Biochemist: The target is a DUF1971 domain-containing protein from Endozoicomonas.

Target sequence: MNSLPDHVMAYKKTPVFTQGSMPPGLLKTHKTKQGVWGVLSVLEGSVVFCPEQEDAKKIKLSAGDQWVIQPDQEHHLELDGLVSCYVEFYK

Starting minibinder: MEKKIEEAKEKMKKMNEKEKLEFAKEFMKEMYKYYLKKAKLSKKARKKLLKAYIQFLIQAPFLLPFGVDAIANNILGFVELYKKIVKNQ

Structure prediction before any mutation:
Amino acid sequence: MNSLPDHVMAYKKTPVFTQGSMPPGLLKTHKTKQGVWGVLSVLEGSVVFCPEQEDAKKIKLSAGDQWVIQPDQEHHLELDGLVSCYVEFYK
Amino acid sequence: MEKKIEEAKEKMKKMNEKEKLEFAKEFMKEMYKYYLKKAKLSKKARKKLLKAYIQFLIQAPFLLPFGVDAIANNILGFVELYKKIVKNQ
């Protein structure tokens, strides 16, 4: 289930965030709006993706990794040192 | 302040994306002005607060796909930063 549907199109991309510029809003519980997918891409270092549904496991993402953020999926990020990353949104 | 942020979040839920962004920017502008006056800040502390405010303005449009929760959380992060700045100067 960790892939984009064939029918969604990219429409917005964040700037690159680092450990020093990471929006605090992403470090606490949030979710994308209905119908909006995200792809988190890690360029340098690492970050932890923390889904918040019952029994979900944290996922460490390192340079070169991507993770699909599903619509309406509550989550937050955890910093674990140096990172450069960005999110591209699809709908 | 947390009460005011919760009220702002509830108001933004009823707004479209353009309105949310303008409301959030105006809210942050007034909060930034308030905090500049609230305590005597060193030159270094004022620079840190300005940097955080500018970073919020740059980041806010890109948080819209994450909804009002992300915007409100970002505003709360600014409050927490202010508290640390005042404590450490």
């Amino acid at each position: 289930m960790n892939s984009l549907p064939d029918h969604v199109m990219a429409y917005k991309k964040t700037p690159v965030f680092t450990q020093g510029s990471m929006p605090p809003g992403l470090l606490k519980t949030h979710k994308t709006k209905q119908g909006v997918w995200g792809v988190l891409s890690v360029l340098e270092g690492s970050v932890v993706f923390c889904p918040e549904q019952e029994d979900a496991k944290k996922i460490k993402l390192s340079a070169g990794d991507q993770w699909v953020i599903q619509p309406d999926q509550e989550h937050h990020l955890e910093l674990d040192g140096l990172v450069s990353c960005y999110v591209e949104f699809y709908k | 302040m947390e009460k005011k942020i919760e009220e702002a979040k509830e108001k933004m839920k009823k707004m479209n994306e353009k309105e949310k962004l303008e409301f959030a920017k105006e809210f942050m502008k007034e909060m930034y002005k308030y905090y500049l006056k609230k305590a005597k800040l060193s030159k270094k502390a004022r620079k840190k607060l300005l940097k955080a405010y500018i970073q919020f303005l740059i980041q806010a449009p890109f948080l819209l796909p994450f909804g009002v929760d992300a915007i409100a959380n970002n505003i709360l992060g600014f409050v927490e930063l202010y508290k640390k700045i005042v404590k450490n100067q």

Structural biologist: All structures and binding effects here are computed rather than measured, and may be mistaken.

Biochemist: What does L63R+L76M do to the binder?

Structural biologist: Predicted binding is much weaker. In binder helix 3, L63 rests against target P23 and L26, whereas arginine keeps only P23. Position 76 in helix 4 still just grazes target K28. A charge on a nonpolar patch is the likelier problem, though neither swap is isolated.

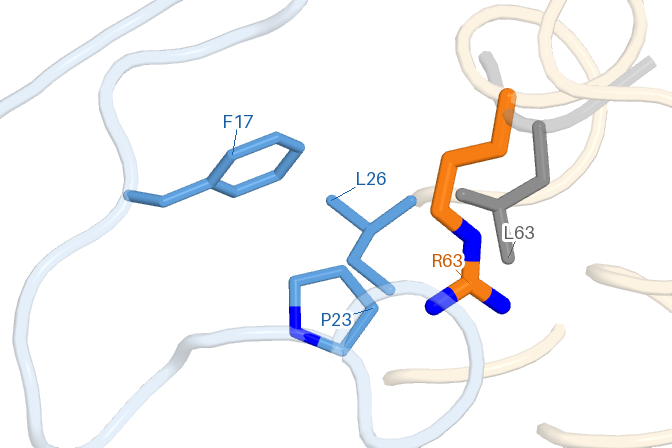
L63R beside target F17, P23 and L26, with the old side chain gray, the new one orange and target residues blue. The close-ups each come from a single predicted structure, whose polar contacts are dashed; some don't hold up in repeat predictions, and the text doesn't count them.

Biochemist: And L63Y+D69N?

Structural biologist: It comes out behind in the prediction. Tyrosine also misses target L26, and binder position 69 lets go of target H30. Leucine may simply fit better, but either swap could be responsible.

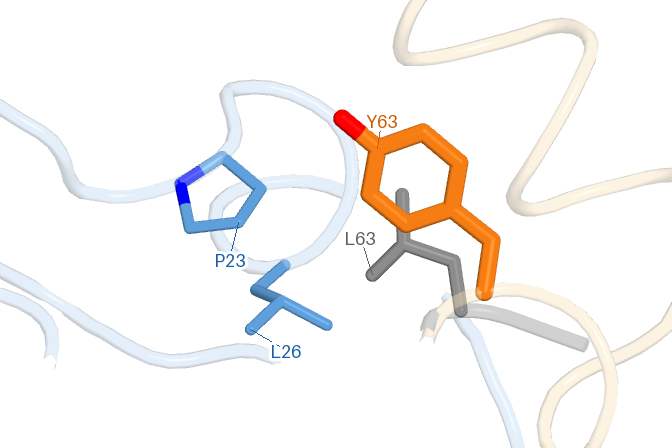
L63Y with target P23 and L26.

Biochemist: What about Q59R+L76D?

Structural biologist: Predicted affinity falls. At binder position 59, arginine retains the hydrogen bond to the backbone of target S21 but loses the packing against F17. Aspartate forms a salt bridge with target K28, which apparently cannot offset the losses.

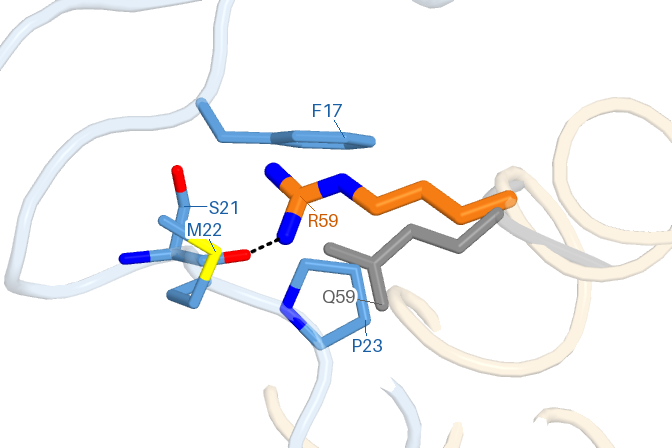
Q59R among target F17, S21 and P23.

Biochemist: And L76Q alone?

Structural biologist: Predicted binding is about the same. Glutamine, like leucine, only brushes target K28, so this position seems to tolerate a polar group. The parent sequence stays.

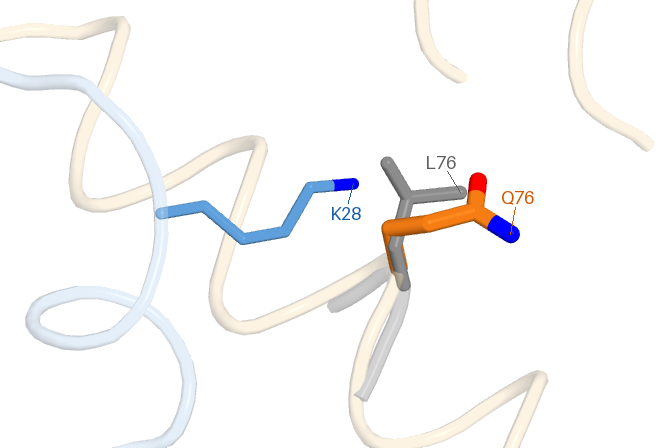
L76Q near target K28.

Biochemist: How does N74I fare?

Structural biologist: It is expected to hurt. The binder's asparagine lies against target P23 and G25 and hydrogen-bonds to the G25 backbone. Isoleucine keeps only P23, and its side chain cannot form that bond, which may explain the cost.

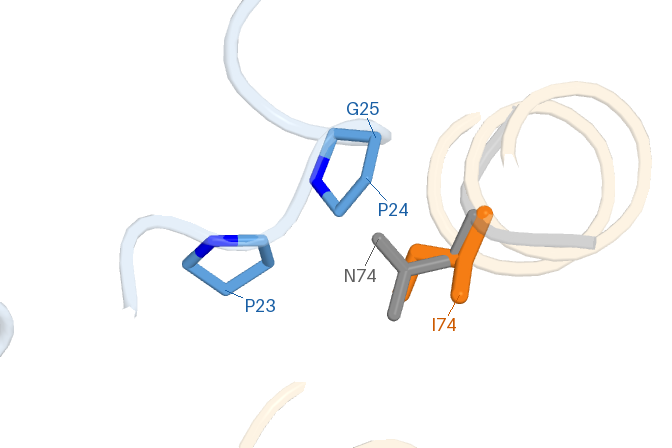
N74I beside target P23, P24 and G25.

Biochemist: What happens with K9R+A60V?

Structural biologist: The pair is computed to be favorable and becomes the parent sequence. Neither position, in binder helices 1 and 3, steadily touches the target before or after. Binder A70 gains contact with target H30 while other contacts come and go, so the cause is unclear.

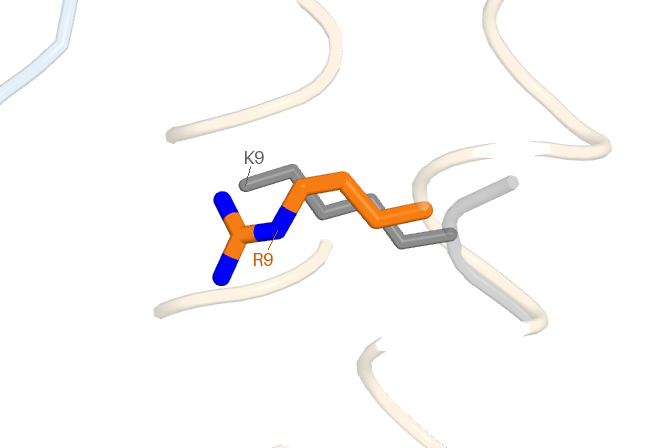
K9R, with no target residue close enough to show.

Biochemist: And E17Q+D69K on that new parent?

Structural biologist: Predicted affinity hardly moves. Binder position 17 gives up its salt bridge with target K33 but still touches it, while position 69 shifts from target H30 to T29. Neither acid looks essential, unless the effects cancel.

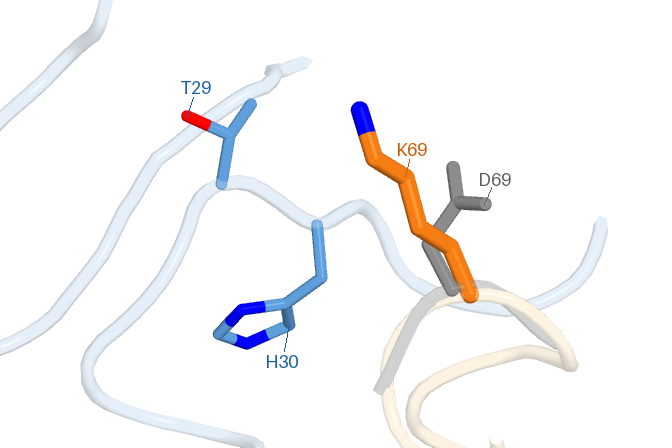
D69K near target T29 and H30.

Biochemist: What about F56Y+P61L?

Structural biologist: The prediction is essentially level, so these are left out too. Tyrosine reaches target P24, but binder Q59 loses its bond to target S21. Position 61 still hydrogen-bonds to target K12 through its backbone, which needs no particular side chain.

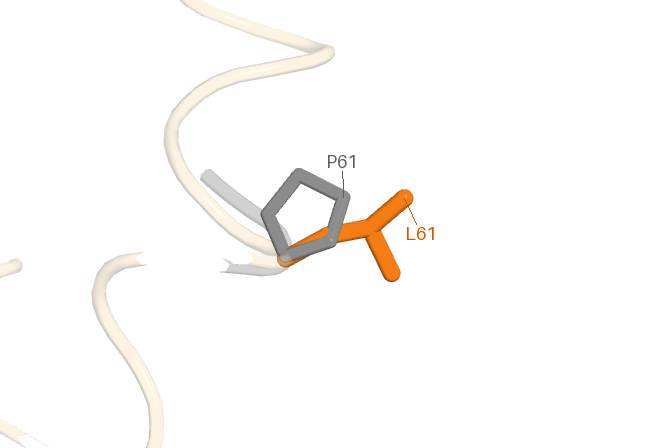
P61L, with no target residue near enough to draw.

Biochemist: And K20Q?

Structural biologist: Predicted binding is stronger, and the swap joins the parent sequence. The lysine in binder helix 2 has no lasting target contact, whereas glutamine hydrogen-bonds to target K33. Replacing a positive charge with a neutral acceptor plausibly suits that lysine neighbor.

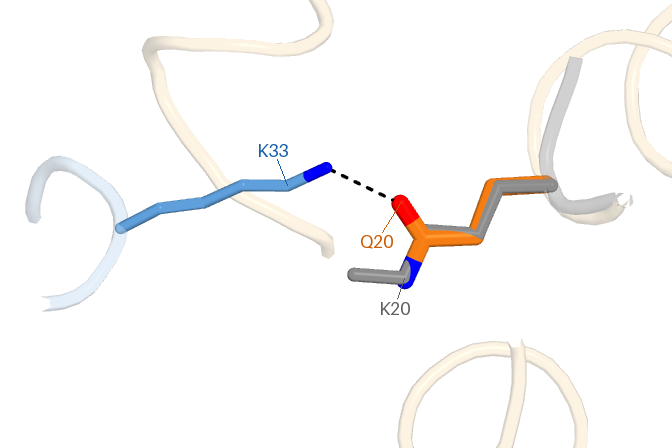
K20Q with target K33.

Biochemist: What does F66E+G67T do?

Structural biologist: It is expected to hurt badly, and no reliable binding pose emerges. In the parent, binder F66 nestles among target L26, H30, V87 and F89, a largely nonpolar site ill suited to glutamate. Threonine might also strain the binder loop at G67, but the two effects cannot be separated.

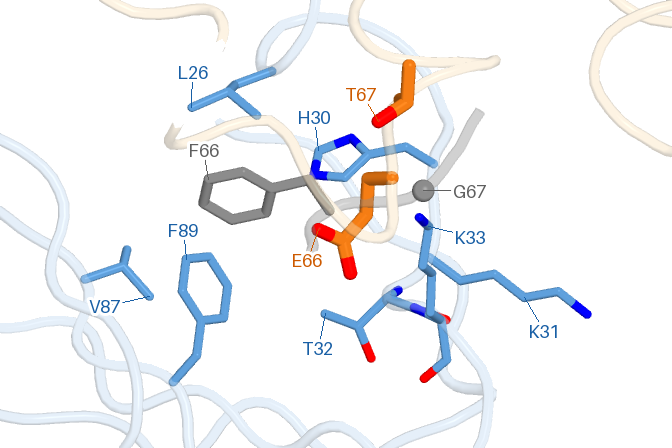
F66E+G67T laid onto the earlier design's pose, near target L26, H30, K31, T32, K33, V87 and F89.

Biochemist: How about I75F+L76Q?

Structural biologist: This variant comes out ahead in the prediction, and both swaps are carried forward. Binder F75 makes no steady target contact, and Q76 merely skims target K28. Elsewhere, binder N73 gains hydrogen bonds to the target backbone at G25 and K28, and binder E17 pairs with target K12, although binder L63 leaves target L26. Helix 4 may settle differently. The neutral result for L76Q alone hints at I75F, but that was on an earlier parent.

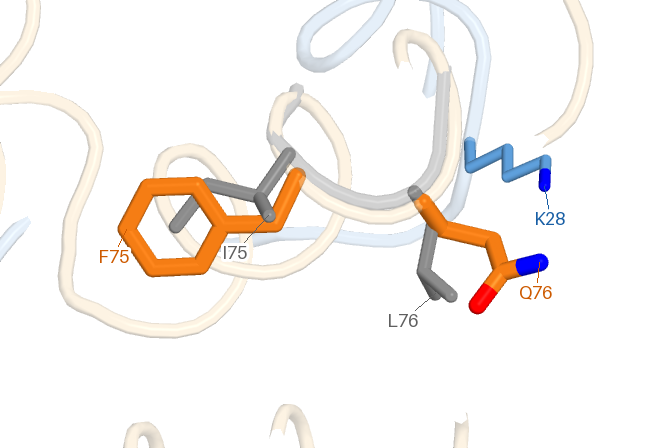
I75F+L76Q near target K28.

Biochemist: And F62Y?

Structural biologist: Predicted binding is roughly unchanged, so the parent stays. The binder's ring still covers target T14 and P15, though it loses K12. The added hydroxyl seems tolerated without offering anything.

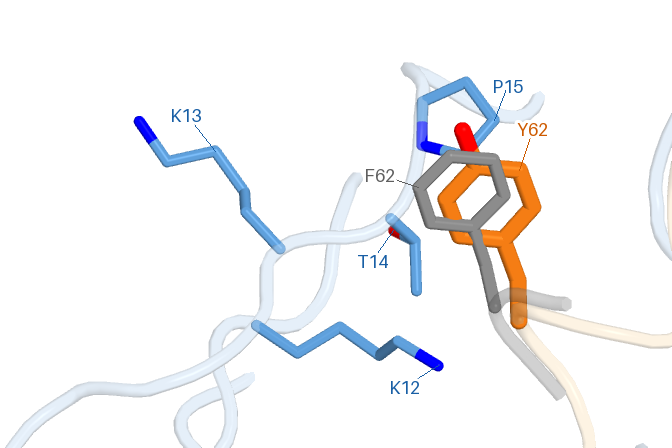
F62Y along target K12, K13, T14 and P15.

Biochemist: What about G67P?

Structural biologist: It is computed to be strongly unfavorable, with no trustworthy pose. The binder's glycine only lightly touches target K31, T32 and K33. Its value may lie in being small and allowing a turn between helices that proline, like threonine, would resist.

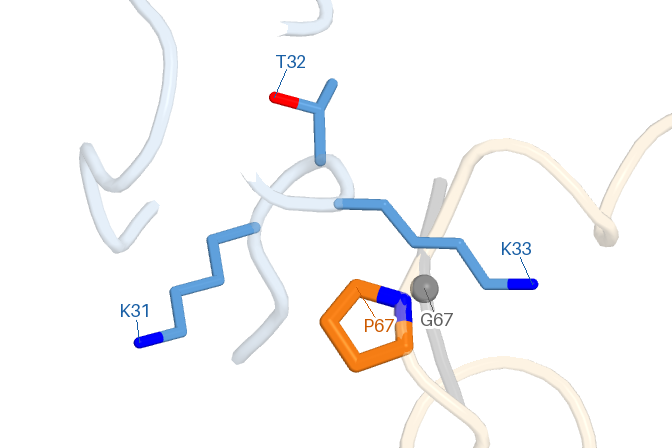
G67P beside target K31, T32 and K33.

Biochemist: And L64K?

Structural biologist: Predicted affinity drops. The leucine in binder helix 3 hardly meets target K33, but lysine brings a positive charge close to target K12, and binder E17 loses its salt bridge there. Repulsion is a reasonable explanation.

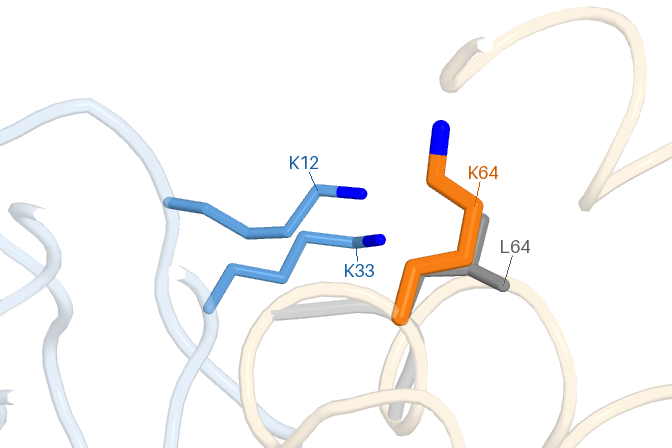
L64K near target K12 and K33.

Biochemist: How does Q59I+N74L do?

Structural biologist: Predicted binding is weaker. The binder's isoleucine adds packing against target P15 and its leucine meets target P24, but the hydrogen bonds to the target backbone at S21 and G25 disappear. As with N74I, nonpolar contact seems a poor substitute, though each swap's share is unknown.

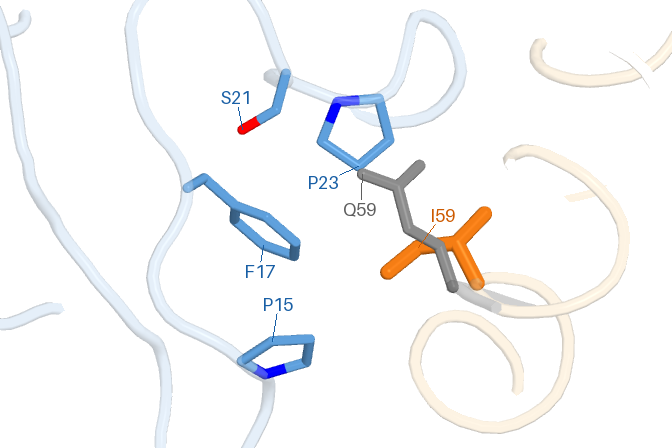
Q59I among target P15, F17, S21 and P23.

Biochemist: What about F66W?

Structural biologist: It comes out far behind in the prediction. Tryptophan keeps all of the phenylalanine's partners and adds target T32, so its own contacts don't explain this. The larger ring may shift the binder, since binder E17 and F62 both lose target K12, and binder Q59 loses target F17.

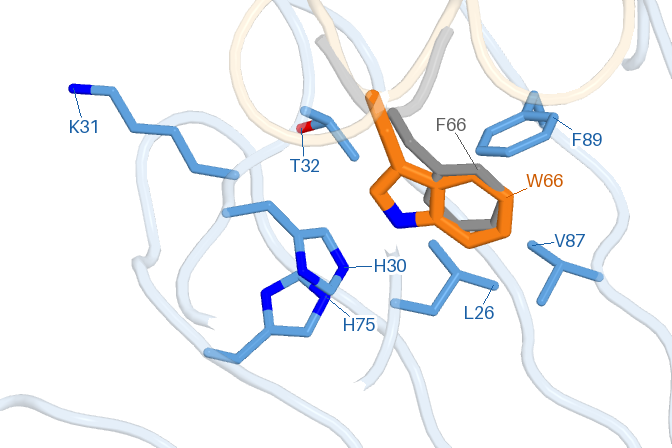
F66W surrounded by target L26, H30, T32, V87 and F89.

Biochemist: And E17Q+P65K?

Structural biologist: Predicted affinity falls sharply. Lysine at binder position 65 still lies against target Y11, K12 and F89, but the backbone hydrogen bond to K33 is gone. So are binder E17's salt bridges to target K12 and K33, and binder Q20's bond to K33. E17Q was tolerated earlier alongside D69K, which casts suspicion on P65K, a positive charge near target lysines, without isolating it.

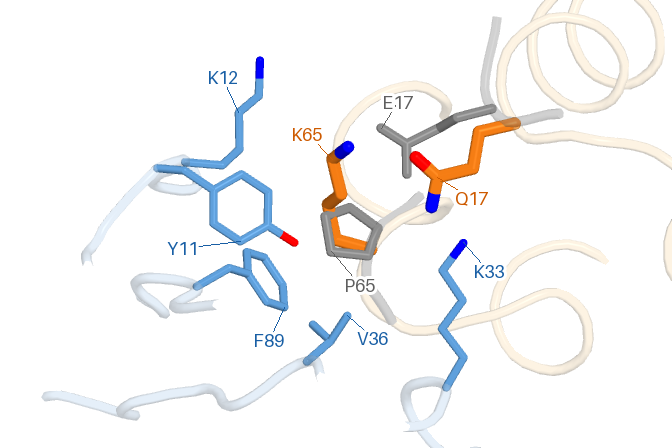
E17Q+P65K near target Y11, K12, K33 and F89.

Biochemist: Which design is best overall?

Structural biologist: The one carrying K9R+K20Q+A60V+I75F+L76Q. Its predicted binding is far stronger than the starting design's, and its interface is modelled with confidence.

Final sequence: MEKKIEEAREKMKKMNEKEQLEFAKEFMKEMYKYYLKKAKLSKKARKKLLKAYIQFLIQVPFLLPFGVDAIANNFQGFVELYKKIVKNQ

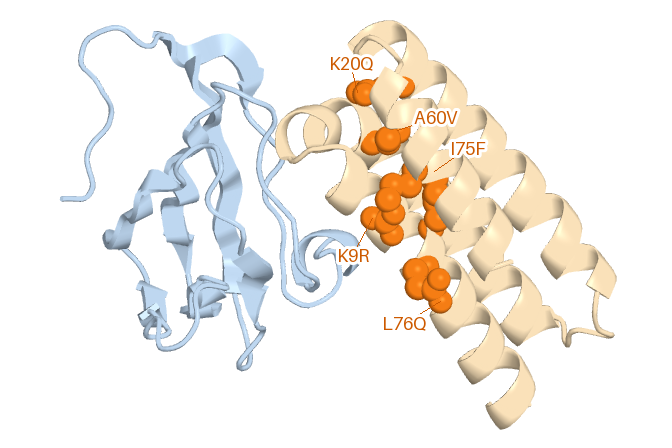
The whole final complex, with the target pale blue, the binder pale orange and side chains that differ from the start as orange spheres.

Biochemist: So what does this target want from a binder?

Structural biologist: The predictions favor a nonpolar center with closely fitting side chains. That means binder F66 among target L26, H30, V87 and F89, leucine at 63 against target P23, and phenylalanine or tyrosine at 62 over target T14 and P15. They also favor keeping binder P65, whose backbone bonds to target K33, and glycine in the loop at 67.

Around that center, they favor amides that reach the target backbone: binder Q59 to S21, N74 to G25, and N73 to G25, K28 and T29. Near target K12 and K33, neutral or acidic partners such as binder Q20 and E17 appear to suit. Some predicted gains come from swaps with little or no target contact, so those positions deserve attention too.

The predictions argue against positive charge at binder positions 63 to 65, a charged or larger residue at 66, proline at 67, and trading backbone-binding amides for nonpolar side chains, though several of these warnings rest on paired swaps.